Designing a minibinder against a Bacillales CobW/P47K protein

The target sequence is MRRYTNEEYGISSFVYRRNRPFHPERLATWLADWPAEVIRAKGFMWLATRNEMAVSVSQAGPSIQLGAAGYWIAAMPEEERQLYLEEDPEWAATWDPKWGDRMTEIVLIGIGINKNEIEKTLDRCLLTAEEEEADWSLFADPLPVWEEAEGIQEQSV

The 65-residue starting binder is MEFFRSFREFRLLIWFSMFRELVGLFSEYEELTEADQEELLEEFFKEFGLSEEEQEEFRKFFKEN

Folding the sequences together gives this model.
């Protein structure tokens, strides 16, 4: 039974968790140069240019998919937000005073991964203190948008 | 909007899915005993810092699947 730990097979996992938003252009570059040692990843992300909605990420091998994970509670109207906070005190206890529930949480599984190196490169995609004070709507966001494109490109087809 | 319930369930599904992937990557070699799976699960909980409530919800979900 001593061969079942993920370390013995070179398989390991960790969670990347931050409560700062990503710069979408830098994140797009990181996603395009995905570390080969990470073979599965799944989670949700806070993008500075998409501040109302958590963005899901799902990776398996060469396939990376982004999608809508749902609205942040912090992005809801105040009355609706208060209802959620009152109904779940444990959820309310995790609330950030400035950002509410906005965060990034990605689970990664890989073979021979270096957690510290992956975290360092992902951290470089987070906004700097100076960028946090800038107009986030002006950051370039080359990341895909999902499925609002029904019937938009008749000219090509 | 009832997002918090949906999002919390989404988070648990992420963890469950990833744990199943981890176990699957080992299964090609041999059967995992219940003790081996439990050890792997405890290490998983430690790495992700799950609360006791979250661990219990995960275990309930795992047993039902």
């Amino acid at each position: 039974m001593r061969r079942y730990t993920n370390e013995e097979y070179g398989i390991s996992s960790f969670v990347y968790r931050r409560n700062r938003p990503f710069h979408p252009e830098r994140l797009a570059t990181w996603l395009a140069d995905w570390p080969a040692e990470v073979i599965r990843a799944k989670g949700f992300m806070w993008l500075a240019t998409r501040n109302e909605m958590a963005v899901s990420v799902s990776q398996a091998g060469p396939s990376i998919q982004l999608g809508a994970a749902g609205y942040w509670i912090a992005a809801m109207p105040e009355e609706e937000r208060q209802l959620y906070l009152e109904e779940d005190p444990e959820w309310a206890a995790t609330w950030d005073p400035k950002w509410g529930d906005r965060m990034t949480e990605i689970v990664l599984i890989g073979i021979g991964i270096n957690k510290n190196e992956i975290e360092k490169t992902l951290d470089r995609c987070l906004l700097t203190a100076e960028e946090e004070e800038a107009d986030w709507s002006l950051f370039a966001d080359p990341l895909p948008v999902w499925e609002e494109a029904e019937g938009i490109q008749e000219q090509s087809v | 909007m009832e997002f918090f319930r949906s999002f919390r369930e989404f988070r648990l599904l992420i963890w469950f899915s990833m744990f199943r992937e981890l176990v699957g990557l080992f299964s090609e070699y041999e059967e995992l005993t219940e003790a081996d799976q439990e050890e792997l699960l405890e290490e998983f909980f430690k790495e992700f810092g799950l609360s006791e409530e979250e661990q219990e919800e995960f275990r309930k979900f795992f047993k039902e699947n």

The binder lays its first helix across the target's strands, which present nonpolar residues such as I11, F44, V107 and I109 among the charged R40, K42 and E105. The far end of that helix reaches target Y4 and Y9, while the second helix meets target F14 and V15. All structures and binding effects here are computed, not measured. Each design is made from, and compared with, the best one so far, called the parent.

The model suggests that E47A leaves affinity about where it was. Binder E47 packs against target F14 and forms a salt bridge with K115, and alanine does neither. That charge pair appears dispensable, though a new hydrogen bond from binder D36 to target Y4 may compensate. The parent stays.

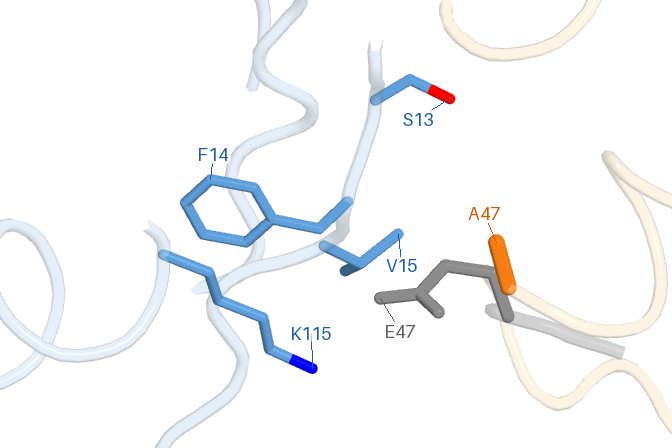
E47A near target F14 and K115, with the old side chain gray, the new one orange and target residues blue. Throughout, dashed lines are the polar contacts of just the one model drawn; a bond that most other predictions lack is treated as absent in the text.

In predicted binding, E2L/E31K is a large step backward. Both binder glutamates sit in loops without lasting target contacts, so the contacts do not explain why the model can no longer place the binder reliably.

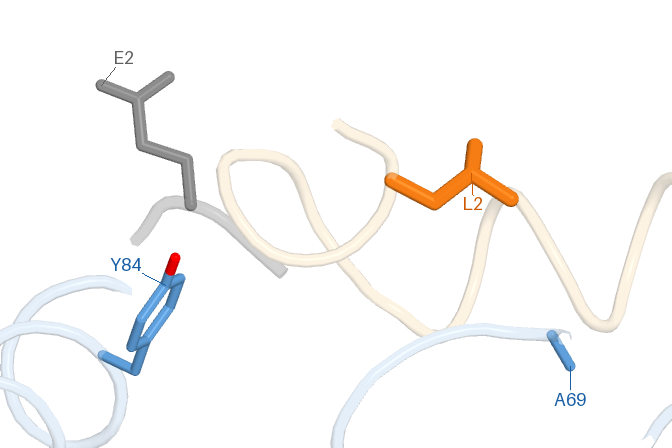
E2L, overlaid on the parent's pose, near target A69 and Y84.

E2D is predicted to bind more weakly than the parent. It keeps the charge and only shortens the side chain, yet the binding mode again becomes uncertain. Binder position 2 seems sensitive for reasons the interface does not reveal.

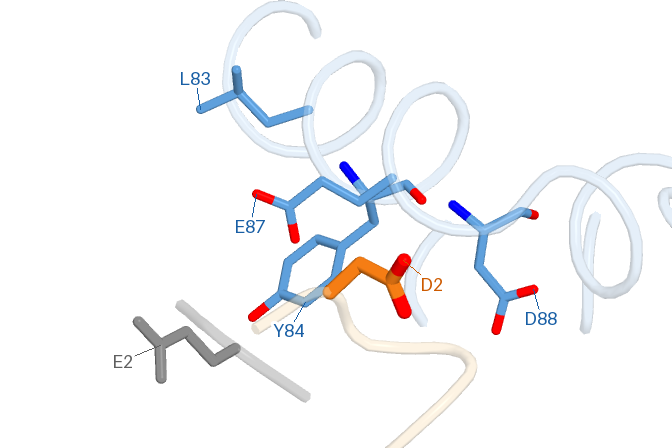
E2D, overlaid on the parent's pose, near target Y84, E87 and D88.

The model suggests that R11Y/E43K lowers affinity sharply, and it finds no dependable pose. Binder R11 lies against target F44 and pairs with E105, whereas binder E43 has no steady partner. Tyrosine cannot form that salt bridge, a plausible cause, though the charge reversal at 43 may contribute.

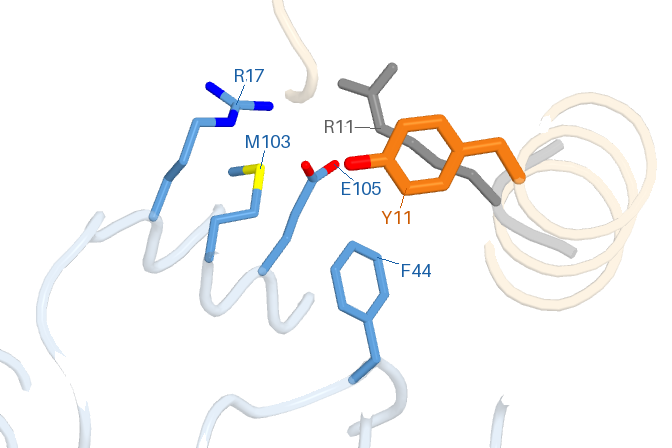
R11Y among target R17, F44 and E105.

For modelled binding, I14V/E30D is a setback, with the binder's placement left in doubt. Binder I14 rests on target K42 and G43, and loop residue E30 only grazes Y9. Glycine has no side chain, so valine may be too short to fill the space above it, but the two changes cannot be separated.

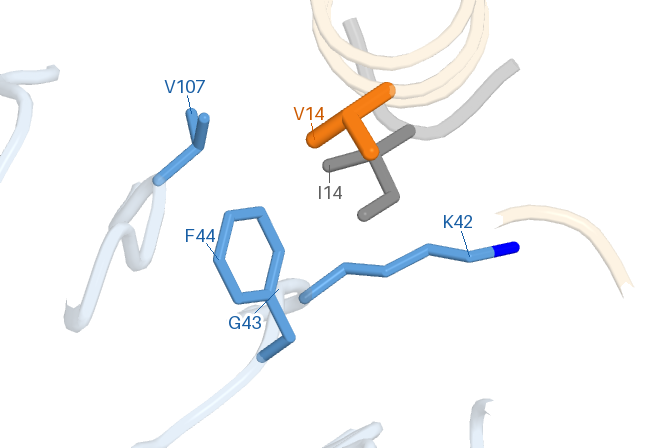
I14V beside target K42, G43 and F44.

Against the parent, M18D/L25W is predicted to be far weaker and has no convincing pose. Binder M18 nestles among target R40, A41, K42, V107 and I109, while L25 covers I11 and I39. Burying an aspartate is costly and tryptophan may crowd its neighbors, so either could be responsible.

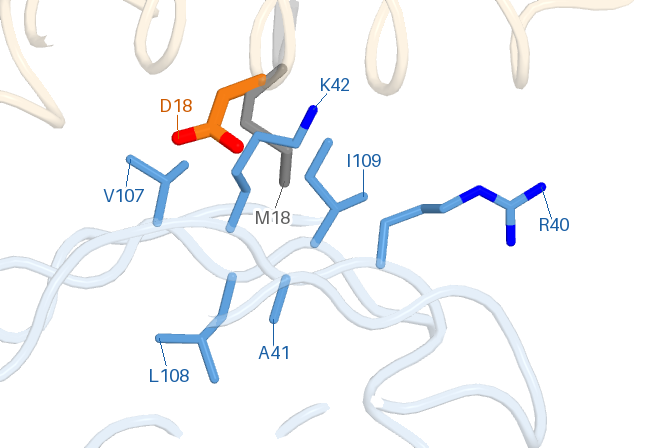
M18D, overlaid on the parent's pose, among target R40, K42, V107 and I109.

The model suggests that F3Y/E43L leaves affinity essentially unchanged. In the binder's opening loop, F3 touches target Y71, I73 and M76, and tyrosine keeps only M76. Binder position 43 remains unengaged. This edge looks forgiving, but neither change is kept.

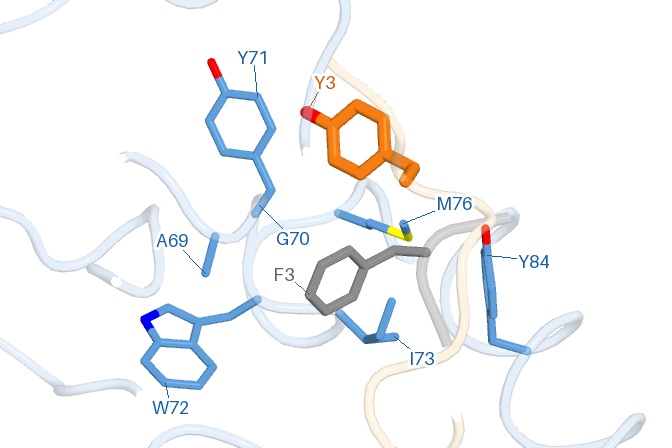
F3Y near target Y71, I73 and M76.

In computed binding, Y29F is a major loss. Binder Y29 packs on target Y9 at the end of the first helix, and removing just its hydroxyl leaves the pose unresolved. The hydroxyl may help seat the ring, although no hydrogen bond to the target is evident to explain this.

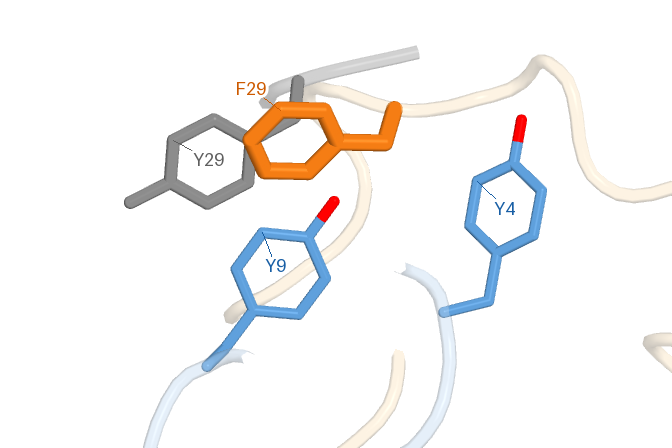
Y29F, overlaid on the parent's pose, near target Y4 and Y9.

F26W comes out weaker than the parent in the prediction, without a trustworthy pose. Binder F26 fits among target Y4, T5, Y9 and I11. The larger indole probably suits this enclosed space less well than a single ring.

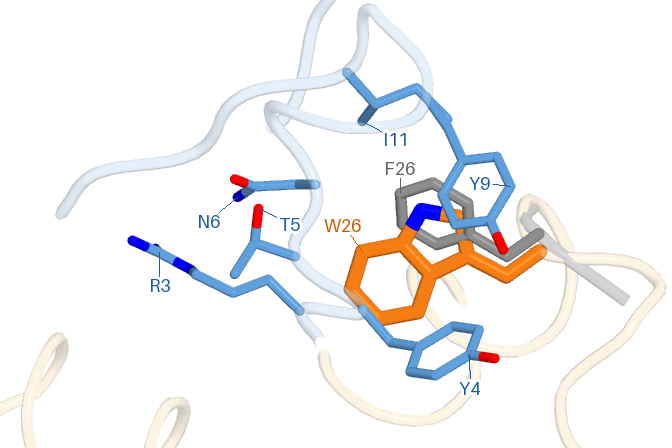
F26W among target Y4, T5, Y9 and I11.

The model suggests that M18L greatly reduces affinity, and no clear binding mode survives. Leucine is nonpolar like methionine, but branched and less flexible. Read alongside the aspartate design, this implies that the space between target R40, K42, V107 and I109 needs methionine's shape as well as its hydrophobicity.

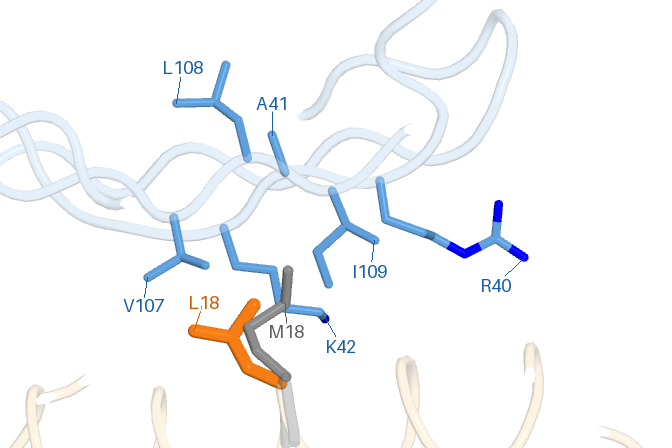
M18L among target R40, K42, V107 and I109.

For predicted binding, I14Y/D36M is a step down, again with uncertain placement. Tyrosine brings a bulky ring to target K42 and G43, while binder D36 has no stable contact to lose. Designs with smaller and larger residues at binder position 14 both fare worse, hinting at a size preference, though each carries a second change.

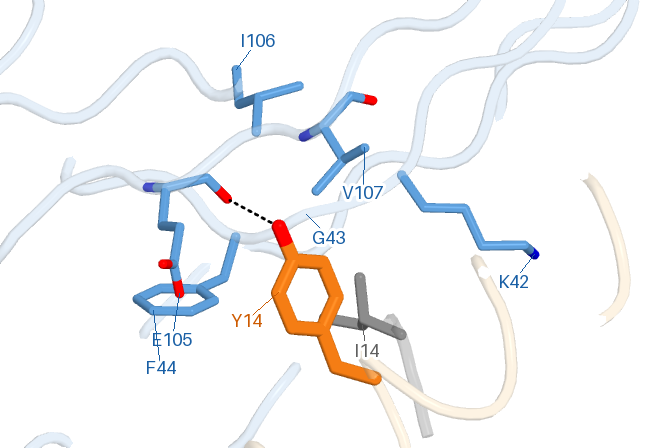
I14Y near target K42, G43 and E105.

W15F is predicted to bind more strongly than the parent. Binder W15 packs against target E105 and hydrogen-bonds to it, whereas phenylalanine settles on V107, and binder S17 now leans on target K42. A nonpolar ring on a nonpolar valine is apparently worth more than the lost hydrogen bond. This design becomes the parent.

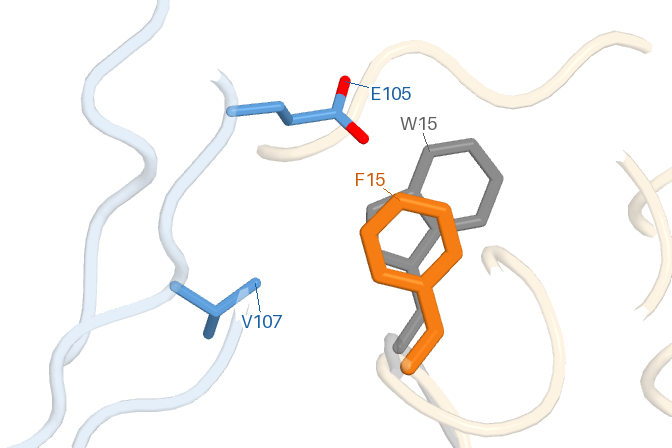
W15F beside target E105 and V107.

The model suggests that S17I/E53Y lowers affinity. Isoleucine still touches target K42 but loses the serine's hydrogen bond. Tyrosine, in the binder's third helix, removes a like-charge encounter with target E90, packs on E87 and D88, and hydrogen-bonds to E87. However, the binder shifts, and its L25, F26 and Y29 lose target I39, I11 and Y9, respectively. Those losses may outweigh the gains.

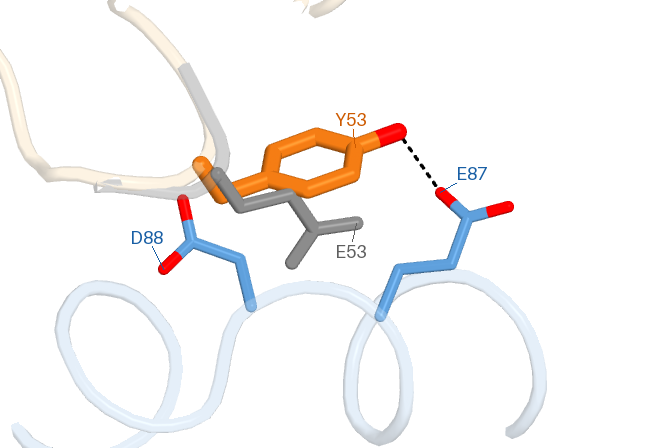
E53Y near target E87 and D88, with the old binder overlaid on the new pose.

In modelled binding, F7M/F48M is a large improvement. Binder M7 keeps target F44 and adds A54. Binder M48 retains F14, V15, V107 and the backbone hydrogen bond to R17, and adds S13. The pose adjusts, bringing binder I14 onto target F44. Flexible methionines may follow this surface better than rigid rings, though neither can be credited alone. Both pass into the new parent.

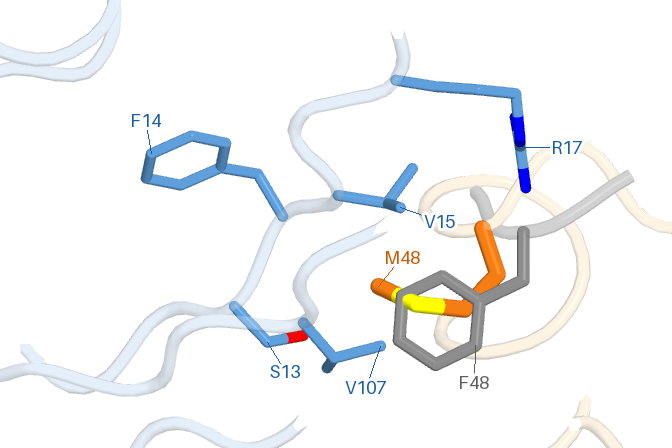
F48M along target S13, F14, V15, R17 and V107.

Compared with this parent, L22A is predicted to be much weaker. Binder L22 packs on target I109, which alanine scarcely reaches, and binder F26 and Y29 slip off target I11 and Y9. The leucine seems to support this whole end of the helix.

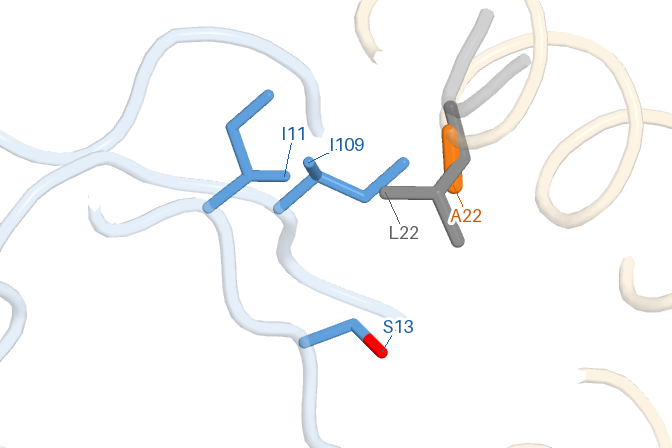
L22A near target I11, S13 and I109.

The model suggests that R8G/L12M makes little difference to affinity. Glycine gives up the salt bridge from binder R8 to target D88, and position 12 stays out of contact. The pose shifts, with binder F4 meeting target F44 and A54 as M7 leaves F44, which may offset the loss. The parent stays.

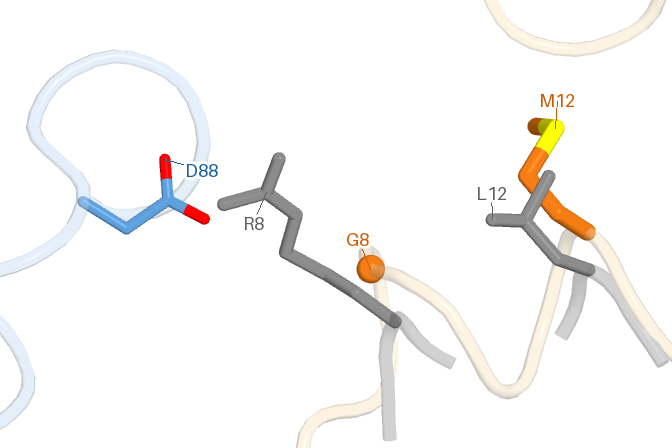
R8G/L12M, with target D88 shown.

In predicted binding, E21D/L40I is a step backward. Binder D21 still touches target R40 but loses the glutamate's salt bridge, presumably because it is shorter. Binder I40 gains target Y4, while binder Y29 loses Y9 and I11, and I14 loses F44. The broken charge pair is a likely contributor but is not tested alone.

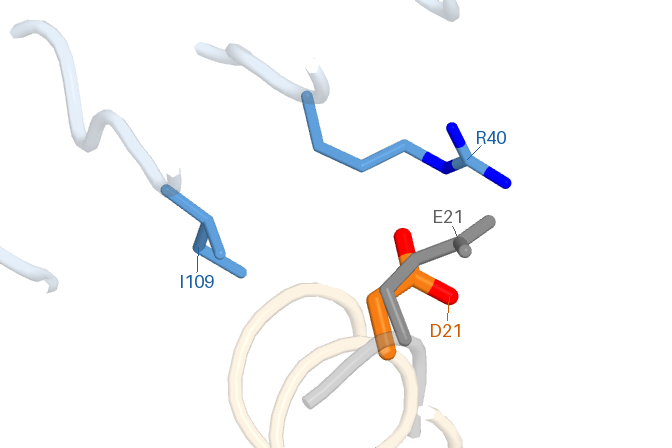
E21D near target R40 and I109.

The best design carries F7M/W15F/F48M. It is predicted to bind far better than the start, with a confidently modelled interface, and its sequence is MEFFRSMREFRLLIFFSMFRELVGLFSEYEELTEADQEELLEEFFKEMGLSEEEQEEFRKFFKEN

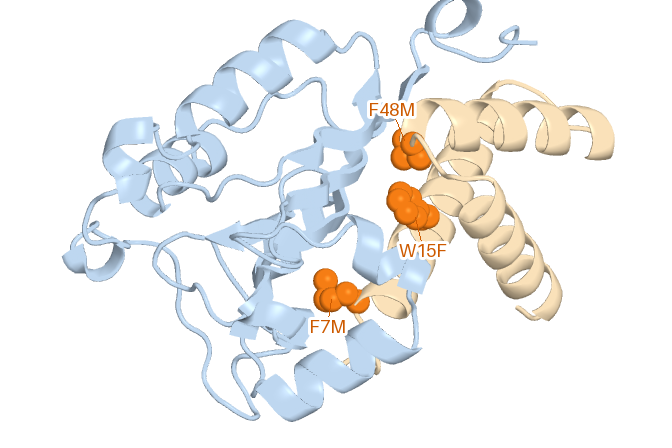
The final complex, with the target pale blue, the binder pale orange and side chains that differ from the start as orange spheres.

The predictions favor a closely fitted nonpolar face on the binder's first helix: methionine at 18 among target R40, K42, V107 and I109, phenylalanine at 15 on V107, leucine at 22 on I109, and probably isoleucine at 14 over G43. Near the target's N terminus they favor binder F26 and Y29, with L25 alongside. Methionines at binder positions 7 and 48, taken together, suit target F44 and the S13 to V15 strand.

Around this core, the predictions tentatively favor keeping binder R11, S17 and E21 paired with target E105, K42 and R40, while the salt bridges from binder R8 and E47 seem expendable. They argue against branching or charge at binder position 18, shrinking 22, enlarging 26, removing the hydroxyl at 29, or replacing E2 merely because it makes no steady contact.